Target, a fibroblast growth factor from jawed vertebrates: MATGEITTLPATPDDGGSSGFPSANFREPKRLYCKNGGYFLRINSDGRVDGIREKNDPHVRLQFQATSVGEVVIKGLSANRYLAMNADGRLFGARRATDECYFLERLESNNYNTYRSRKYPNWYVALKRTGQYKTGPKTGPGQKAILFLPMSARSP

Starting minibinder, 86 residues: LAKLTKEDLALQALVEETIREVVEENPGESLDVIKDAIIARLEALLEKGEKIGEPAVYVDYKNNVLEVGLRVGSFVFEAEINFPNQ

A model of the two together, with the target as the first chain:
């Protein structure tokens, strides 16, 4: 009996995760939906990085800034921290955009994005099915854990 | 920034209509049933060669909402399906 009411967001072209040319370096805020378990990537105020299924959690709002062709920094807007990966492959929110905060954004053949550490180039941003981040050394191509869909952060 | 192509708009319309059809074809079903039907129908479009990505469908049981996201041509299509309070 009940039918759903569909609301679509205005379409804007995705630049393929790359904007290496200087025009506007900032994109609209995004939520990163992880294919593995359906969590949104979250940067907490204390610097912990995890996943949460609540789309309206204030800490899932992320600002991408293109720093080079196919390269981004990712800032948690509420935490005011940059997504980072350290030498142990642990994800955290850094107070400043250090060399550990640069990620290579790639559109994969299944039309999800991956985010590979520039400093630790075999390791990816990833979430486990539990919602905890997966450490870099355990990440690799072909895993659901590294696949993210950048969804608009302006939904209700 | 870049403007949407005529092809992108047509593909968006196809995807939106597909979702609407699934919702209308499954009255009174649970959100999970409708979610699975949306996924199956959009995957069928992908299998036919439409330029779309694998769908992500999130169920918000608290607010009685389905969210759909997938790449459609050159952009990420997003839709919310708000179901009336039962």
């Amino acid at each position: 009996m009940a039918t759903g009411e569909i609301t679509t967001l205005p379409a804007t072209p995705d630049d393929g995760g790359s904007s290496g040319f200087p025009s506007a370096n900032f994109r609209e805020p995004k939520r990163l939906y992880c294919k593995n378990g359906g969590y949104f990537l979250r940067i907490n105020s204390d610097g912990r990085v995890d996943g949460i299924r609540e789309k309206n959690d204030p800490h899932v709002r992320l600002q991408f800034q293109a720093t080079s062709v196919g390269e981004v920094v990712i800032k948690g807007l509420s935490a005011n921290r940059y997504l980072a990966m350290n030498a142990d492959g642990r994800l955290f929110g850094a107070r400043r955009a250090t060399d550990e905060c640069y990620f290579l954004e790639r559109l994969e053949s299944n039309n999800y994005n991956t985010y590979r550490s520039r400093k630790y180039p075999n390791w990816y941003v990833a979430l486990k099915r539990t919602g905890q981040y997966k450490t870099g050394p355990k990440t690799g191509p072909g895993q659901k854990a590294i696949l993210f869909l950048p969804m608009s952060a302006r939904s209700p | 920034l870049a403007k949407l192509t005529k092809e992108d708009l047509a593909l968006q319309a196809l995807v939106e209509e597909t979702i609407r059809e699934v919702v209308e074809e499954n009255p009174g079903e649970s959100l999970d049933v409708i979610k699975d039907a949306i996924i199956a129908r959009l995957e069928a479009l992908l299998e036919k060669g439409e330029k779309i990505g694998e769908p992500a469908v999130y169920v918000d049981y608290k607010n009685n909402v389905l969210e759909v996201g997938l790449r459609v041509g050159s952009f990420v299509f997003e839709a919310e399906i708000n179901f009336p309070n039962q």

The site takes in the target's N-terminal stretch, from Ala2 to Pro13, and a surface that includes Arg31, Tyr33, Lys35, Phe40, Lys55, Asn56, Leu107, Asn110 to Asn113, and Leu149 to Ser152. All structures and binding effects here are computed, not measured. Each candidate is compared with the baseline, the best design so far. Initially this is the starting binder, which has no reliably predicted position on the target.

Is predicted binding preserved, improved or reduced by P55V, in a binder loop?

Result: Reduced. Neither version docks convincingly, so contacts cannot explain the loss. The baseline keeps Pro55.

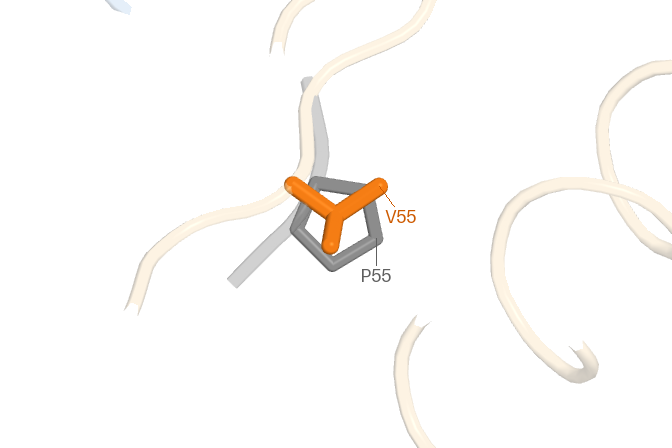
P55V, with the old binder laid onto the new pose: old side chain gray, new orange, and target residues (blue in these close-ups) too distant to draw. Dashes in these pictures mark polar contacts in a single prediction; the text goes by what most predictions agree on, which may be fewer bonds.

Imagine a candidate differing only by E78K, in the binder's third strand. How would its predicted affinity compare?

Result: Lower. The change reverses a charge, but with both poses uncertain, no particular contact can be blamed. Glu78 stays.

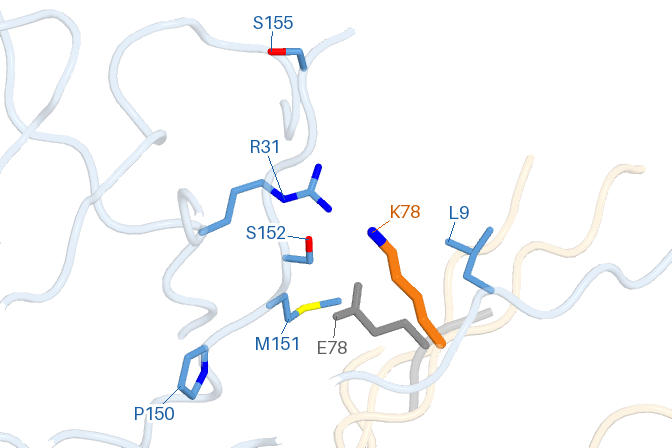
E78K with target Leu9, Arg31, Met151 and Ser152.

Would Q86K, at the binder's C-terminus, make a stronger or weaker predicted binder?

Result: Neither. Lys86 finds no lasting partner on the target, which may be why its charge matters little. The change is not kept.

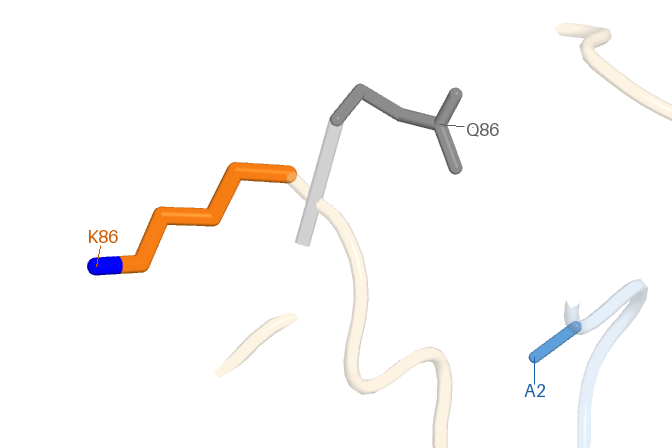
Q86K with target Ala2.

Does A79V, in the third strand, loosen the binder's predicted hold?

Result: No, the hold becomes firmer. The previously uncertain pose settles, with Val79 just grazing target Ile6, Thr7 and Thr8. Valine favors strand conformations, so it may help more by steadying this strand than through such light contact. A79V enters the baseline.

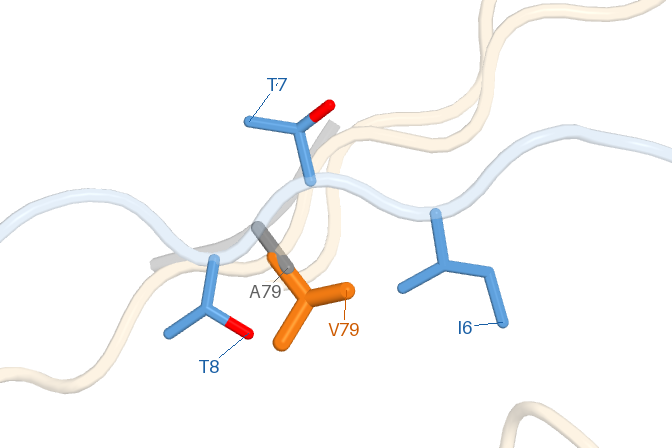
A79V with target Ile6, Thr7 and Thr8.

Would F77Y, in the same strand, count as affinity-maturing in the predictions?

Result: No, it erodes affinity. Binder Phe77 rests against target Thr8, whereas the tyrosine candidate has no dependable pose. The added hydroxyl may be too bulky or polar for this spot. Phe77 stays.

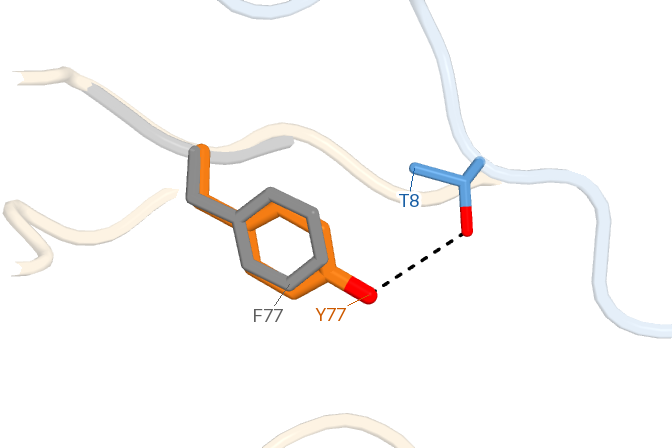
F77Y with target Thr8.

Could S74K, in a binder loop, give a tighter predicted hold?

Result: No, a looser one. Binder Ser74 forms a backbone-to-backbone hydrogen bond with target Asp14, and with lysine the placement becomes uncertain. Lysine could make the same bond, so the loop's shape may be what suffers. Ser74 stays.

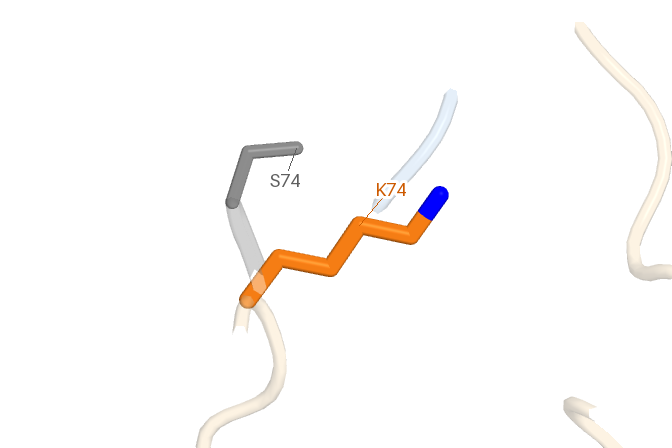
S74K, with no target residue near enough to draw.

Does P27V, in another binder loop, preserve, improve or reduce predicted binding?

Result: It preserves it. Pro27 brushes target Met1, and valine brushes Met1 and Thr3. Such glancing contacts seem to contribute little, and the baseline is unchanged.

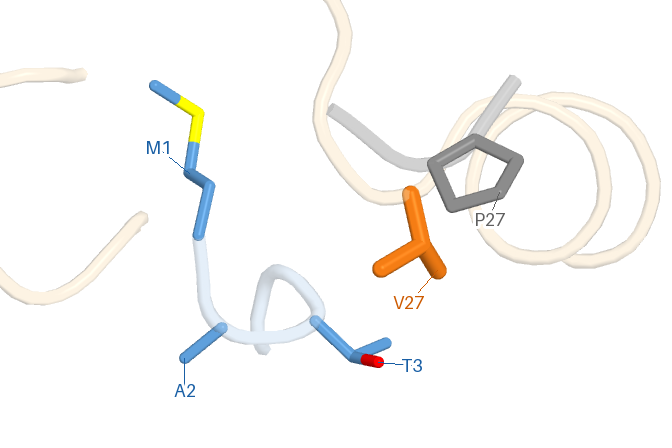
P27V with target Met1, Ala2 and Thr3.

Suppose the only change is R71M, in the binder's second strand. How would predicted affinity compare?

Result: Far lower. Binder Arg71 lies against target Asp14, Leu107 and Asn111, forms a salt bridge with Asp14, and hydrogen-bonds to Asn113 and the Asn111 backbone. With methionine, no reliable pose remains. A long nonpolar chain apparently cannot replace arginine's charged, hydrogen-donating tip. Arg71 stays.

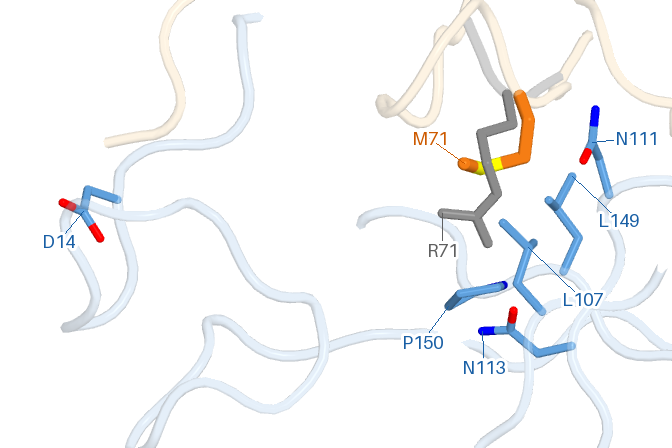
R71M with target Asp14, Leu107, Asn111 and Asn113.

With Y58V in its first strand, is the binder predicted to be stronger or weaker?

Result: Much stronger. Binder Tyr58 contacts target Phe40 and Lys55 and hydrogen-bonds to the backbone of Arg53 and Lys55. Valine gives up those bonds, keeps both packing partners and adds target Tyr33. Nearby, binder Asp60 now packs against target Lys55 and hydrogen-bonds to Asn56. The smaller side chain probably lets the strand sit more snugly on this aromatic patch. Y58V joins A79V in the baseline.

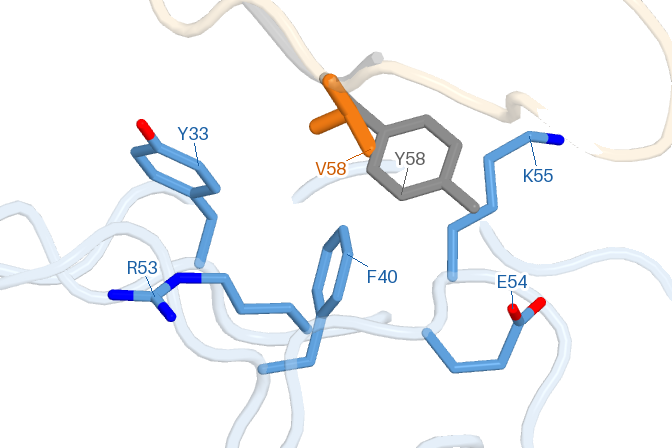
Y58V with target Tyr33, Phe40, Arg53 and Lys55.

Does E54P, in a binder loop, reduce the modelled hold?

Result: Yes, greatly. Binder Glu54 forms a salt bridge with target Lys35, while proline instead leans on target Tyr112. The new packing seems a poor trade for the charge pair, and proline may also strain the loop. Glu54 stays.

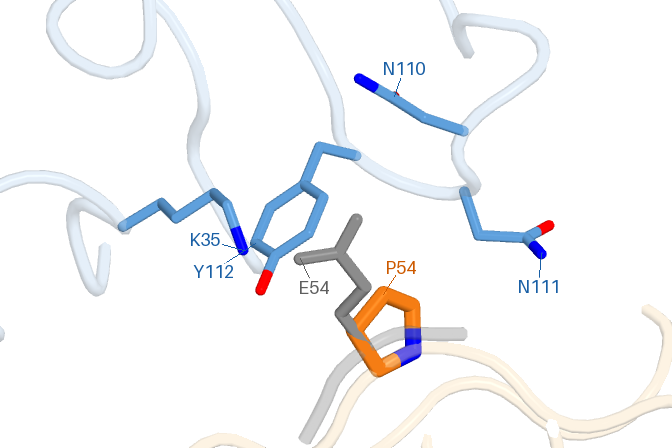
E54P with target Lys35 and Tyr112.

Is R20W, in the binder's first helix, expected to mature affinity?

Result: No, it erodes it. Both side chains touch target Ile6, but with tryptophan, binder Ile81 loses contact with target Gly4. The rigid ring may nudge the target's N-terminal stretch away from the third strand. Arg20 stays.

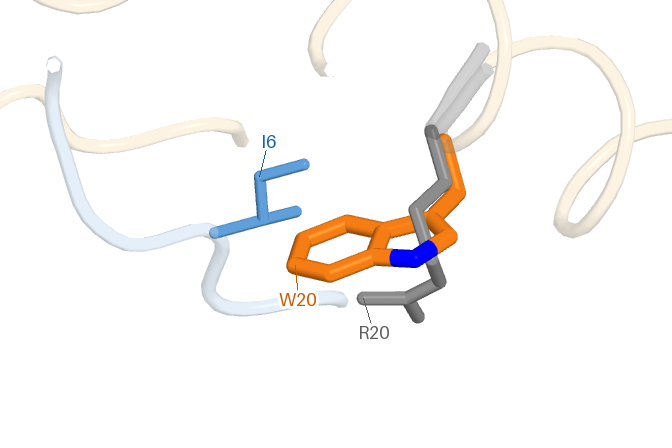
R20W with target Ile6.

Could F83M, in the third strand, tighten the predicted hold?

Result: No, it loosens it. Binder Phe83 covers target Gly4, while methionine makes no consistent contact and the pose shifts. Binder Lys51 gains a backbone hydrogen bond to target Asn111, but Arg20 leaves target Ile6, Phe77 leaves Thr8, and Glu78 loses its backbone bond with Leu9. A flat ring on glycine's exposed backbone may anchor this whole stretch. Phe83 stays.

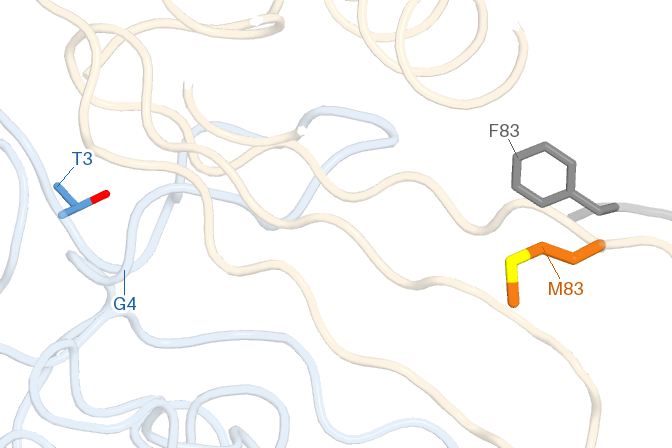
F83M with target Thr3 and Gly4.

Is computed binding preserved, improved or reduced following D60L, in the first strand?

Result: Sharply reduced. Binder Asp60 packs against target Lys55, pairs with its charge and hydrogen-bonds to Asn56, whereas the leucine candidate cannot be placed reliably. Leucine is similarly branched but nonpolar, suggesting that the carboxylate is what counts. Asp60 stays.

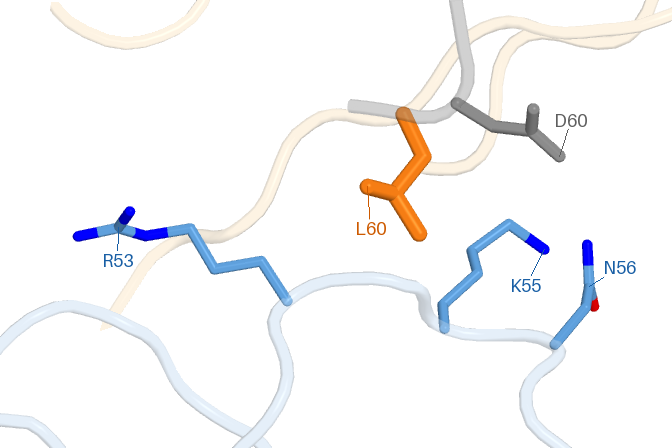
D60L, laid onto the earlier design's pose, with target Arg53, Lys55 and Asn56.

Picture the baseline with just E67Y, in the second strand. How would its predicted affinity compare?

Result: Lower. Binder Glu67 forms salt bridges with target Arg31 and Lys55 and touches Met151; tyrosine only rests against Lys55. Binder Asp60 also stops packing on Lys55, and binder Glu78 loses its salt bridge with Arg31. A bulky neutral ring appears to disrupt a shared network of charges. Glu67 stays.

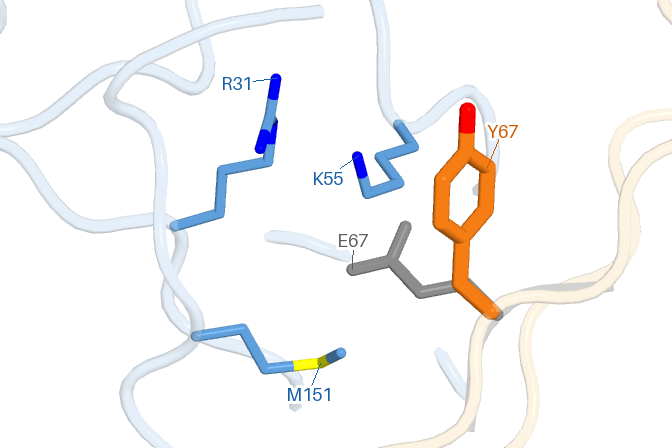
E67Y with target Arg31, Lys55 and Met151.

Would R71E, in that same strand, give a stronger or weaker predicted binder?

Result: Much weaker. Glutamate still touches target Asn111, but loses arginine's hydrogen bonds and Leu107 contact, and presses a negative charge against target Asp14. Binder Val76 also comes off target Leu149. Repulsion may contribute, but neutral methionine also fares badly, so losing arginine's interactions is the likely common cause. Arg71 stays.

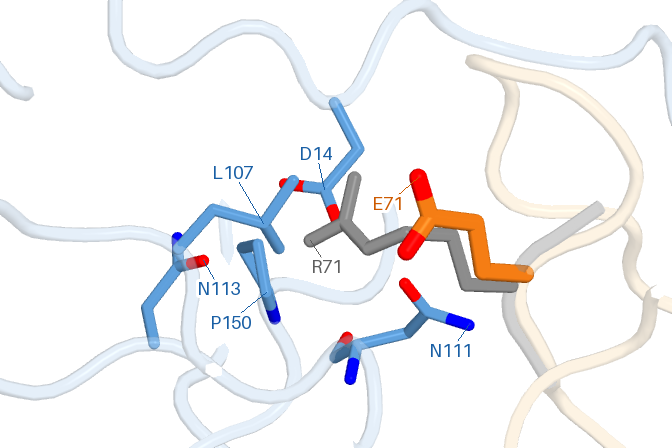
R71E with target Asp14, Leu107, Asn111 and Asn113.

Does F77V, in the third strand, lessen the predicted hold?

Result: No, the hold is about the same. Valine loses phenylalanine's steady contact with target Thr8, so that contact seems dispensable. Tyrosine's earlier penalty, on a different baseline, thus more plausibly comes from what it adds. The change is not kept.

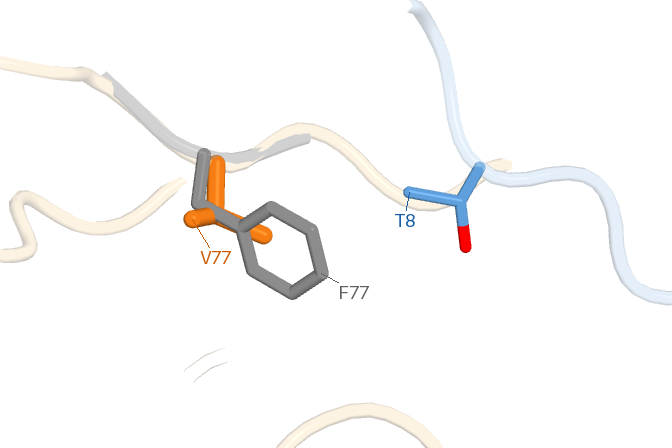
F77V with target Thr8.

The best design carries Y58V+A79V, has a confidently modelled interface and is predicted to bind far better than the start: LAKLTKEDLALQALVEETIREVVEENPGESLDVIKDAIIARLEALLEKGEKIGEPAVVVDYKNNVLEVGLRVGSFVFEVEINFPNQ

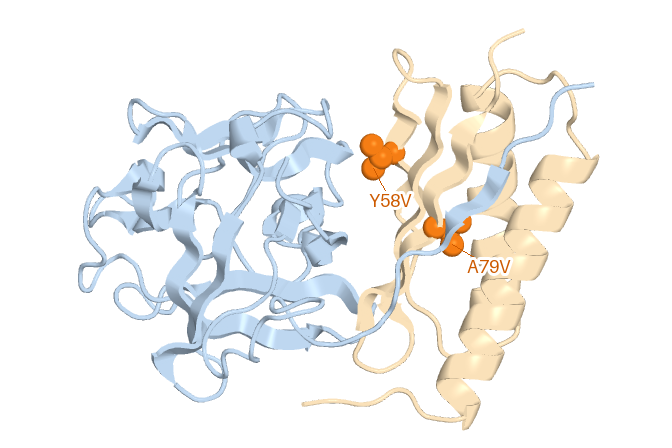
The final complex, with the target pale blue, the binder pale orange and the side chains changed by Y58V+A79V as orange spheres.

The predictions favor a binder that pairs a strand with the target's N-terminal stretch. Binder Glu78, Glu80 and Asn82 make backbone hydrogen bonds with target Leu9, Thr7 and Glu5, respectively. Valine is preferred to alanine at binder position 79, and phenylalanine to methionine at 83, over target Gly4. Position 77 accepts phenylalanine or valine. On the target's Tyr33 and Phe40, binder position 58 does best with compact, hydrophobic valine.

They also favor matched charges: binder Glu54 for target Lys35, Asp60 for Lys55, Glu67 for Arg31 and Lys55, and Glu78 for Arg31. Binder position 71 calls for arginine, donating hydrogen bonds to target Asn111 and Asn113. Avoid neutralizing or reversing these charges, placing larger rings at binder positions 20, 58 or 77, or making the loop changes P55V and S74K. The peripheral changes tried at positions 27 and 86 offer no predicted gain.